The target is a lipocalin-like domain-containing protein from Flavobacteriaceae: MKNIKYLFVFLFSVLLSTSCNNDDDNSSDSNDSALIGSWEASDEDEGIEFSIMLTFNSNNSGTLVVESTFDGETETESDNFTWSTSGNKLTIQSSSEPPSILTYSISGNKLTITDEDGDPTILTKV

The starting design is a 77-residue minibinder: SLPDMTWWQKIRLLLRVLEKLLESFRRRYKEALKIVEKAKVSKKTKKKLREKIREIFRPEFREIVRFLKGFFEYLKQ

Predicted complex (target, then binder):
Amino acid sequence: MKNIKYLFVFLFSVLLSTSCNNDDDNSSDSNDSALIGSWEASDEDEGIEFSIMLTFNSNNSGTLVVESTFDGETETESDNFTWSTSGNKLTIQSSSEPPSILTYSISGNKLTITDEDGDPTILTKV
Amino acid sequence: SLPDMTWWQKIRLLLRVLEKLLESFRRRYKEALKIVEKAKVSKKTKKKLREKIREIFRPEFREIVRFLKGFFEYLKQ
Repeated sequence: MKNIKYLFVFLFSVLLSTSCNNDDDNSSDSNDSALIGSWEASDEDEGIEFSIMLTFNSNNSGTLVVESTFDGETETESDNFTWSTSGNKLTIQSSSEPPSILTYSISGNKLTITDEDGDPTILTKV
Repeated sequence: SLPDMTWWQKIRLLLRVLEKLLESFRRRYKEALKIVEKAKVSKKTKKKLREKIREIFRPEFREIVRFLKGFFEYLKQ
């Protein structure tokens, strides 16, 4: 198994997801404060580093950062978004027209995000 | 799928493409470094050869970065 495969396999870890009881609190809750912070998937081998980080701020803003490093040369790209939650749904809005409506769960220091196609992405709290 | 990908769907597409590009890049880079490690030359020469290998692979890394930059330009429109 290659190191980059570990990054993407880590992102695809099994979602046996019966996170079971979403309590049915239908009041208009504020956004889930457990998301606030930074969540990262990264990989490093032989001076080749790659990371993806999602940051959720309490003011409903957020960033995606992708960072790549080879032989000490680092490149960083980022995009901004706004976000909200309702139950187990995470909505992300950027300049792309359709909003992203995602299923999410947090277990310990792991954030799992799943879109409608069912492929999970797993990030670790930084 | 069809004409309207969500922001997250675009990110997942990027990750799939990057997986393939990085897998190939890392495999070839590591194979080249392994050849130097096995070579019957001085440690000083091995260091020099590893430096040359990095110089050879750097343009390819920069092409991967260029793809990433282009994708983010697309993502932001």

The site is a stretch of β-strands with hydrophobic side chains bordered by acidic ones. The binder's first helix runs from target Leu64, Phe81 and Leu102 past target Phe50 to the loop carrying target Asp45. Its second helix follows target residues Val66 to Asp79. All structures and effects on binding here are computed rather than measured. Substitutions are always in the binder, and target residues are labelled as such.

Round 1 makes p.Trp8Lys, replacing a ring that nestles among target Leu54, Leu102, Ile113, Asp115 and Thr121. For this variant, the predicted strength of binding shrinks sharply. The binder shifts, Lys8 hydrogen-bonds to the backbone of target Ser17, and binder Trp7 loses target Leu64 and Asp79. A charged chain probably cannot replace the indole as a hydrophobic anchor.

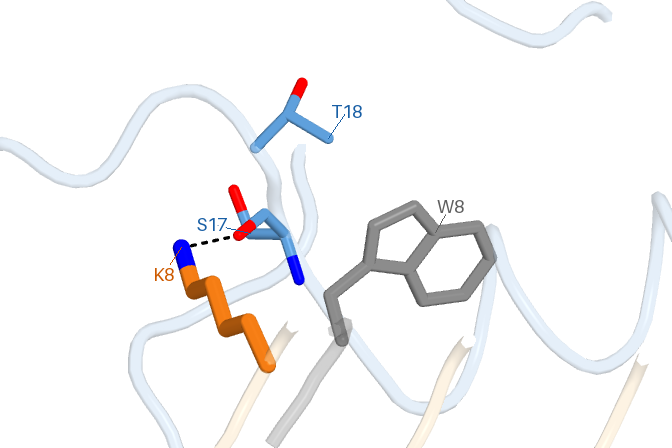
The p.Trp8Lys site near target Ser17 and Thr18, with the old binder laid onto the new pose, shows the old side chain in gray, the new in orange and target residues in blue. Only one of the repeated predictions is pictured each time, with dashes for its possible hydrogen bonds; the text counts only contacts that most of the models share.

Round 2 makes p.Arg12Lys + p.Arg26Glu + p.Phe57Tyr + p.Phe61Arg. Arg12 pairs with target Asp115, Asp117 and Asp119, Arg26 pairs with target Asp43, and both phenylalanines touch target Phe70. In this binder, the combination is predicted to reduce binding greatly. No reliable pose emerges. Charge reversal beside an aspartate and loss of aromatic packing are plausible causes, but cannot be separated.

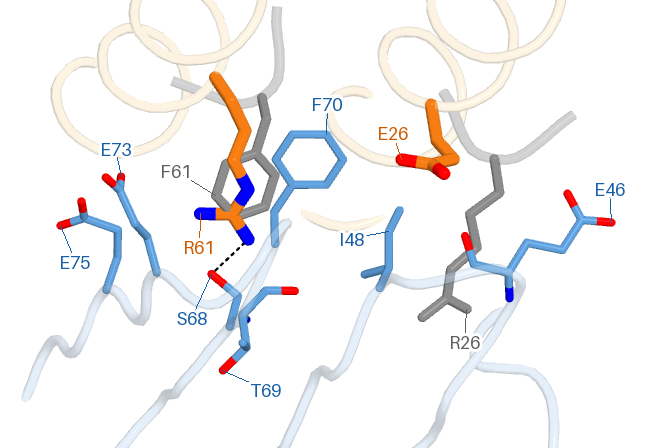
The p.Arg26Glu and p.Phe61Arg sites appear with target Glu46, Ile48, Ser68, Phe70 and Glu73.

Round 3 makes p.Leu22Val, where the leucine rests on target Phe50. The expectation is that this leaves binding about unchanged. Valine still reaches that ring, and binder Phe61 and Ile64 join it there, perhaps compensating for the shorter chain.

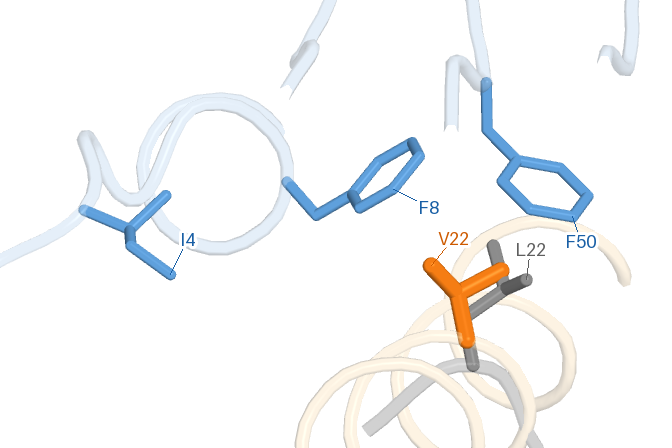
The p.Leu22Val site appears with target Ile4, Phe8 and Phe50.

Round 4 makes p.Phe57Ile at a contact with target Phe70. Modelled binding remains comparable. Isoleucine meets the same ring, suggesting that this contact needs hydrophobic surface more than aromaticity.

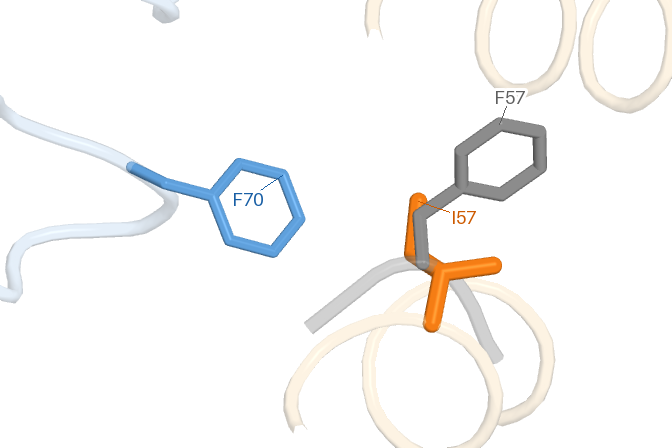
The p.Phe57Ile site appears with target Phe70.

Round 5 makes p.Phe72Tyr. The phenylalanine spans target Leu64, Val66 and Glu77 through Asp79. The substitution is roughly neutral with respect to predicted affinity. Tyrosine hydrogen-bonds to target Asp79 but leaves the aliphatic pair, apparently an even trade. The starting design remains the best so far.

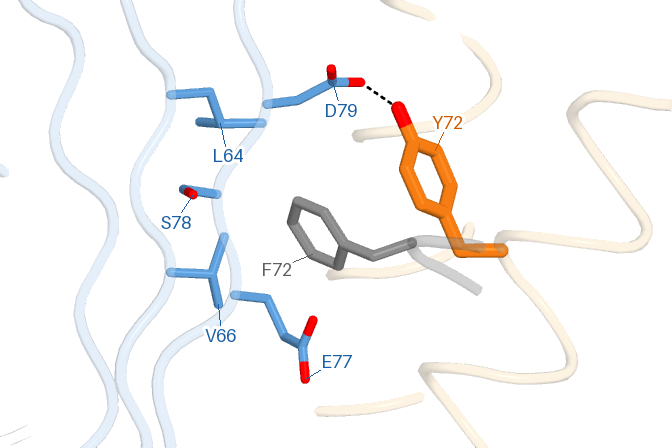
The p.Phe72Tyr site appears with target Leu64, Val66, Glu77, Ser78 and Asp79.

Round 6 makes p.Thr45Glu, at a second-helix position with no steady contact with the target. The variant behaves in the model as an improved binder and becomes the best design so far. The glutamate has no steady partner either, so the contacts do not explain the gain.

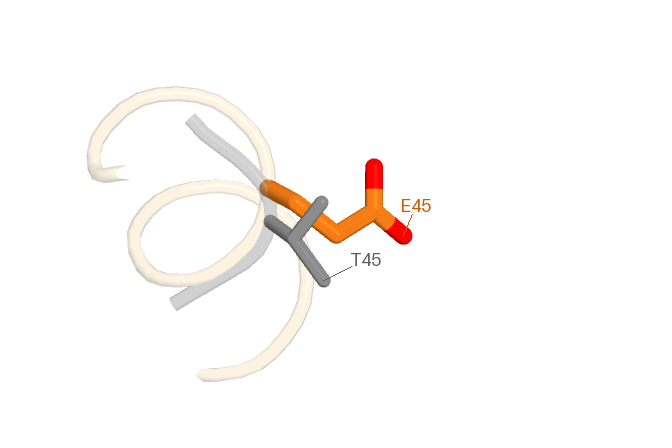
The p.Thr45Glu site has no target residue near enough to draw.

Round 7 makes p.Phe72Trp, enlarging the ring that lies over target Leu64, Val66 and Glu77 through Asp79. The computed strength of binding shrinks. Tryptophan keeps only target Glu77 and Asp79, and binder Leu68 loses target Val66. The indole may fit poorly against the hydrophobic part of this surface.

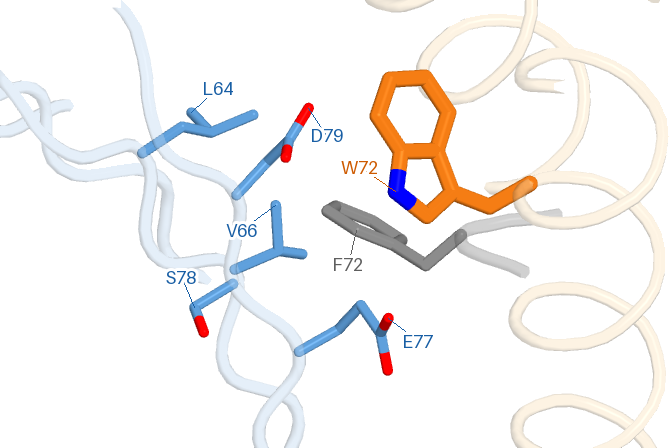
The p.Phe72Trp site appears with target Leu64, Val66, Glu77, Ser78 and Asp79.

Round 8 makes p.Lys76Met. The lysine, near the binder's C-terminus, hydrogen-bonds to the backbone of target Ser78 and lies against target Asp79. In this binder, the change reduces predicted binding. Methionine only grazes target Asp79 and Glu97, while binder Phe72 slips off target Leu64 and Val66. Losing the polar tether probably loosens this end of the helix.

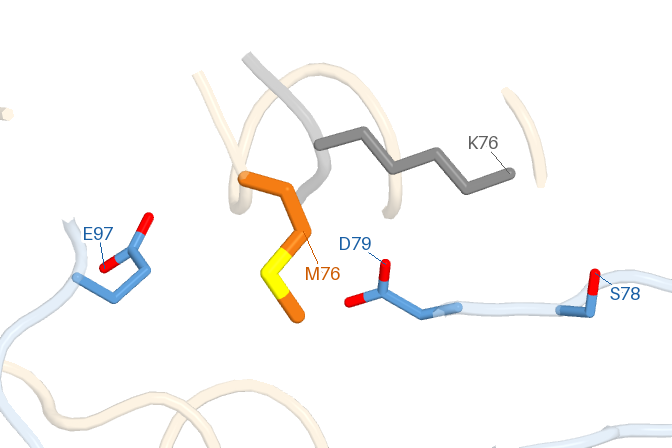
The p.Lys76Met site appears with target Ser78, Asp79 and Glu97.

Round 9 makes p.Phe57Ile beside target Phe70 again, now in the binder carrying Glu45. The prediction is that binding stays much the same. Isoleucine again preserves the contact, and is not carried forward.

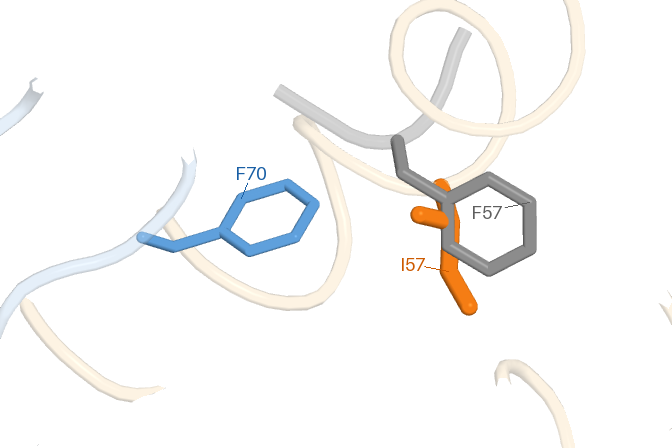
The p.Phe57Ile site appears beside target Phe70.

Round 10 makes p.Leu13Met + p.Leu14Phe + p.Phe72Trp + p.Lys76Met. Neither first-helix leucine steadily touches the target, whereas Phe72 covers target Leu64 and Val66 and, with Lys76, meets target Ser78 and Asp79. Predicted binding improves, and all four substitutions enter the best design so far.

Phe14 now reaches target Val66 and Glu77, and Trp72 lies on target Glu77 and Ser78. Met13 makes no steady contact and Met76 very little. Since the changes at 72 and 76 are each unfavorable alone, the new ring at 14 is a likely contributor, although no variant isolates it and the substitutions may cooperate.

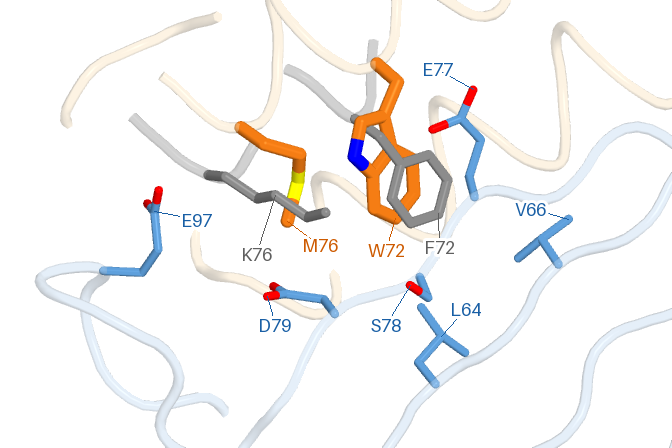
The p.Phe72Trp and p.Lys76Met sites appear with target Leu64, Val66, Glu77 through Asp79, and Glu97.

Round 11 makes p.Arg12Lys + p.Leu18Arg + p.Trp72Phe + p.Met76Lys. Arg12 by now only brushes the patch around target Asp115, Leu18 touches target Phe50, and Trp72 and Met76 sit along target Glu77 through Asp79. Together these are about neutral for predicted affinity and are not kept.

Lys12 hydrogen-bonds to the backbone of target Asp119. Arg18 retains target Phe50 and hydrogen-bonds to target Ser68 and the backbone of target Glu67. Phe72 regains target Leu64, and Lys76 pairs with target Asp79. The cost of desolvating charged groups may offset these additions.

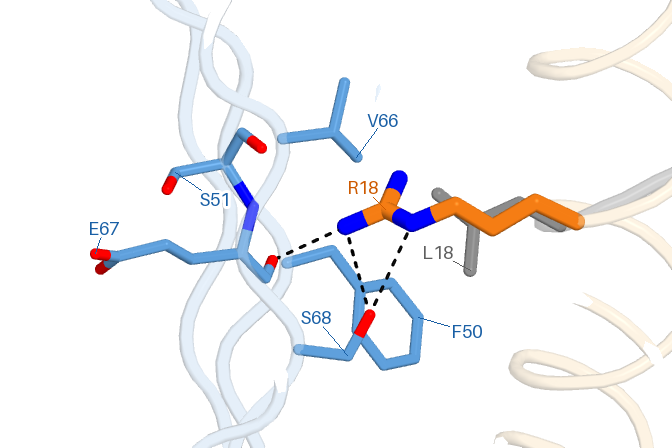
The p.Leu18Arg site appears with target Phe50, Val66, Glu67 and Ser68.

Round 12 makes p.Arg12Gln + p.Phe25Gln + p.Lys30Tyr + p.Leu75Phe. Phe25 lies against target Ile48 and Phe70, Lys30 forms a salt bridge with target Asp45, and the other two make marginal contact. The variant is modelled as a severely compromised binder. Gln25 has no steady partner, Tyr30 exchanges the salt bridge for a backbone hydrogen bond, and positions 12 and 75 stay marginal. Lost hydrophobic packing and lost charge pairing may both contribute.

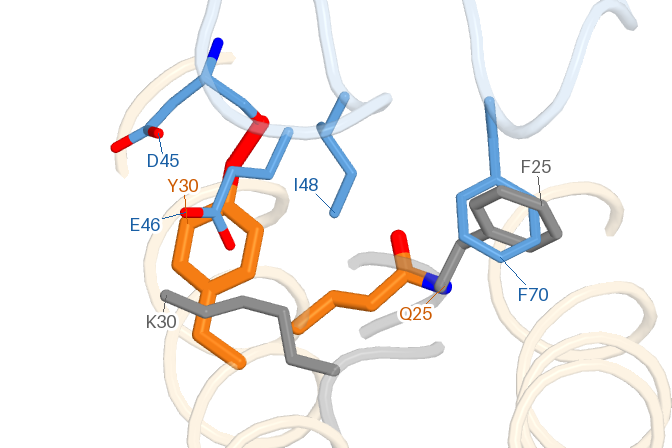
The p.Lys30Tyr and p.Phe25Gln sites appear with target Asp45, Glu46, Ile48 and Phe70.

Round 13 makes p.Trp8Tyr + p.Arg12Glu + p.Leu15Phe + p.Val65Ala. Trp8 occupies its hydrophobic patch, Arg12 skims target Asp115, Leu15 touches target Phe50, Ile52 and Val66, and Val65 meets target Glu75. The predicted strength of binding shrinks. Tyr8 hydrogen-bonds to target Thr121 but loses target Leu54 and Ile113, and Glu12 puts negative charge beside target Asp115. Phe15 and Ala65 keep their predecessors' partners, so suspicion falls mainly on the first two changes.

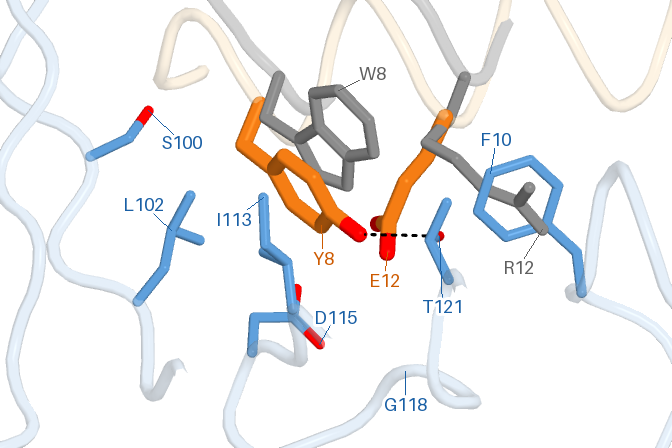
The p.Trp8Tyr and p.Arg12Glu sites appear with target Ser100, Leu102, Ile113, Asp115 and Thr121.

Round 14 makes p.Trp7Met + p.Arg12Tyr + p.Arg54Trp + p.Phe61Tyr. Trp7 sits among target Leu64, Phe81 and Ile92 and hydrogen-bonds to target Asp79. Arg12 is peripheral, Arg54 pairs with target Asp71, and Phe61 covers target Ser68 through Phe70. In this binder, the set greatly reduces computed binding. The complex cannot be placed with confidence. Removing an indole that supplies both packing and a hydrogen bond could be costly, but the other changes may share the blame.

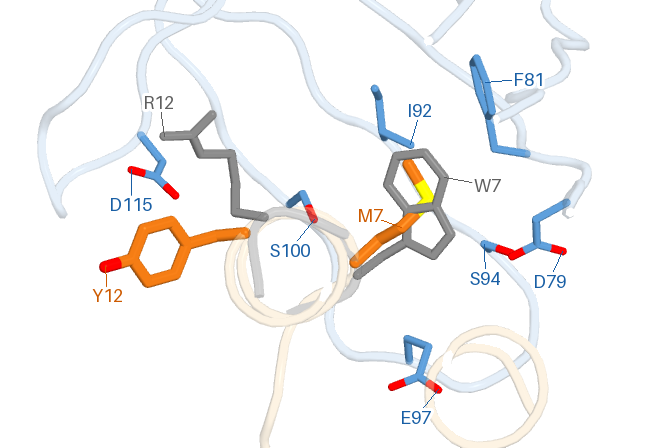
The p.Trp7Met and p.Arg12Tyr sites, with the variant laid onto the earlier pose, appear with target Asp79, Phe81, Ile92 and Asp115.

Round 15 makes p.Phe14Trp at the contact with target Val66 and Glu77. The expectation is that this weakens binding. Tryptophan keeps both partners, but binder Leu15 loses target Val66, so the larger ring may disturb neighboring packing.

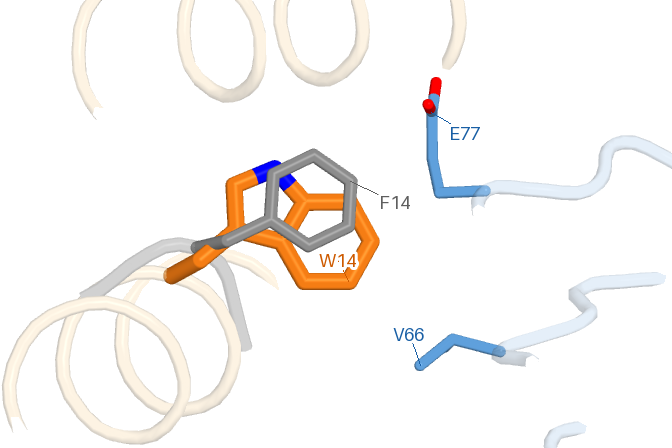
The p.Phe14Trp site appears with target Val66 and Glu77.

Round 16 makes p.Arg12Ser, where the arginine lightly contacts target Asp115, Asp119 and Thr121. Predicted binding remains comparable. Serine makes no steady contact, which suggests that the arginine contributes little in this design despite its acidic surroundings.

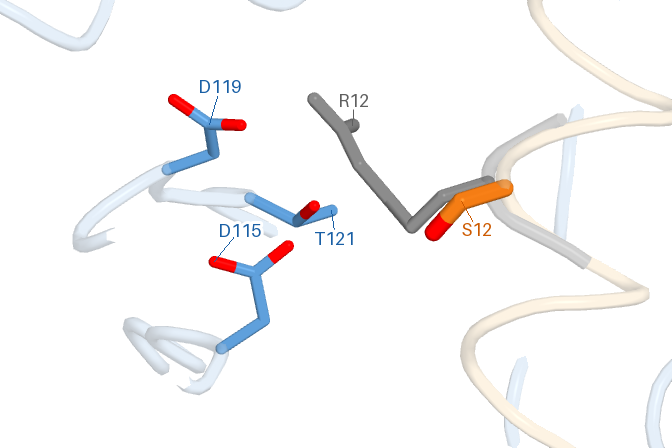
The p.Arg12Ser site appears with target Asp115, Asp119 and Thr121.

Round 17 makes p.Phe14Tyr, adding a hydroxyl to the ring on target Val66 and Glu77. The substitution is essentially neutral for modelled affinity. Tyrosine keeps only the valine contact, so a single ring there seems sufficient. The design from round 10 is still the best so far.

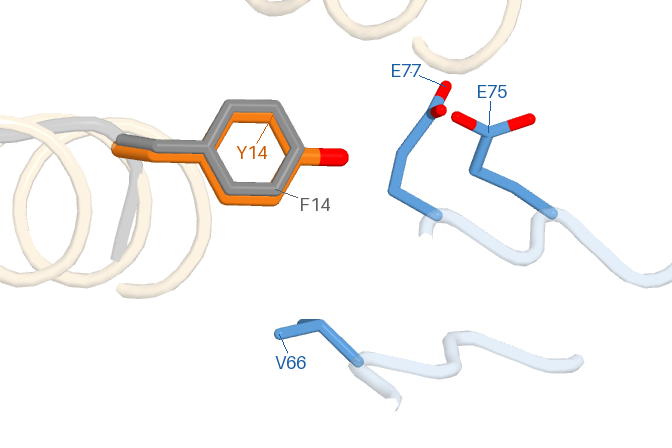
The p.Phe14Tyr site appears with target Val66, Glu75 and Glu77.

Round 18 makes p.Glu23Leu, replacing a first-helix carboxylate that lies close to target Asp43. The variant behaves as an improved binder in the prediction and is carried forward. Leu23 settles on target Phe50, which binder Leu15 leaves, and binder Trp72 gains target Leu64. The change probably both relieves charge repulsion and adds hydrophobic contact.

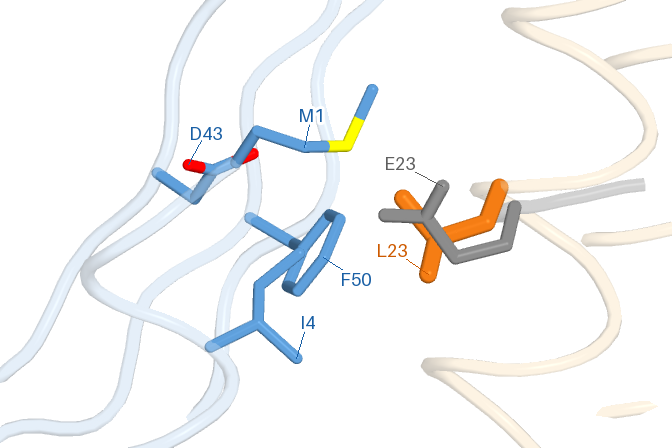
The p.Glu23Leu site appears with target Met1, Ile4, Asp43 and Phe50.

Round 19 makes p.Leu15Gln + p.Phe25Glu + p.Arg26Lys + p.Met76Val. Leu15 touches target Val66, Phe25 touches target Ile48 and Phe70, Arg26 engages target Asp43 and the backbone of target Ile48, and Met76 is marginal. The predicted strength of binding shrinks sharply. Gln15 moves to target Phe50 and Val76 stays marginal. Glu25 finds no steady partner, and Lys26 keeps neither the salt bridge nor the hydrogen bond. As in round 12, a weaker hold around target Ile48 is a plausible cause.

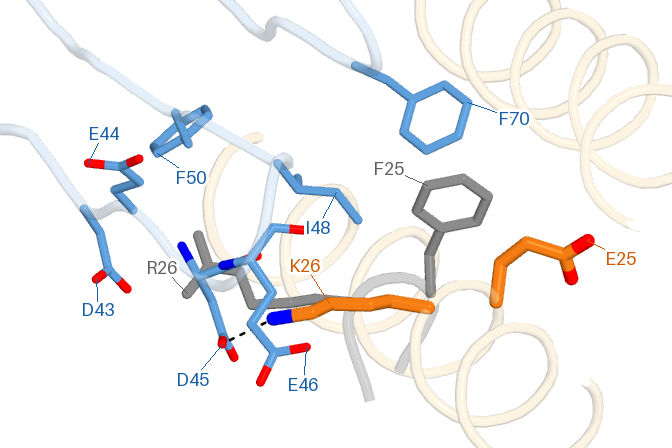
The p.Arg26Lys and p.Phe25Glu sites appear with target Asp43 through Glu46, Ile48, Phe50 and Phe70.

The best design overall comes from round 18 and is predicted to bind far better than the start, with a confidently modelled interface. It carries p.Leu13Met + p.Leu14Phe + p.Glu23Leu + p.Thr45Glu + p.Phe72Trp + p.Lys76Met: SLPDMTWWQKIRMFLRVLEKLLLSFRRRYKEALKIVEKAKVSKKEKKKLREKIREIFRPEFREIVRFLKGFWEYLMQ

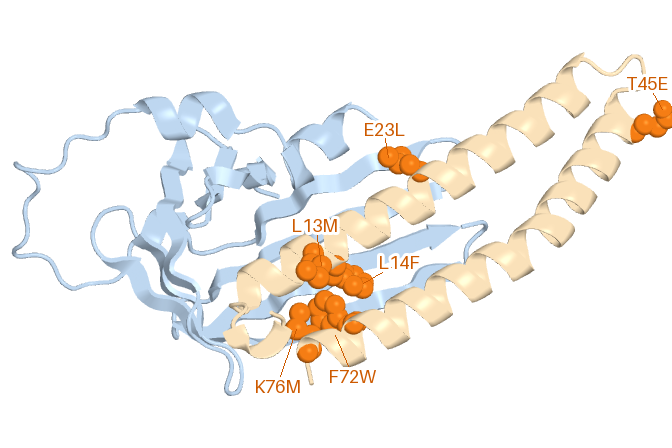
The final complex shows the target in pale blue, the binder in pale orange and the side chains that differ from the start as orange spheres.

The predictions favor a binder that covers this target's hydrophobic strand surface and meets its acidic border with positive charge. Trp7 and Trp8 appear to anchor one end, with the direct evidence strongest for Trp8. Position 14 prefers phenylalanine or tyrosine to tryptophan over target Val66, and position 23 prefers leucine to glutamate beside target Phe50. Phe25 and Phe61 cover target Phe70, while Arg26, Lys30 and Arg54 pair with target Asp43, Asp45 and Asp71. These five seem worth keeping, though they are tested only in combinations.

There is more freedom at binder positions 12, 22 and 57, which accept serine, valine and isoleucine respectively. Glu45 is favored without an evident interface role. Trp72 and Met76 depend on context, being unfavorable singly yet present in the best design. The predictions argue against charged or polar replacements for the aromatic anchors, and against acidic side chains facing the target's aspartates.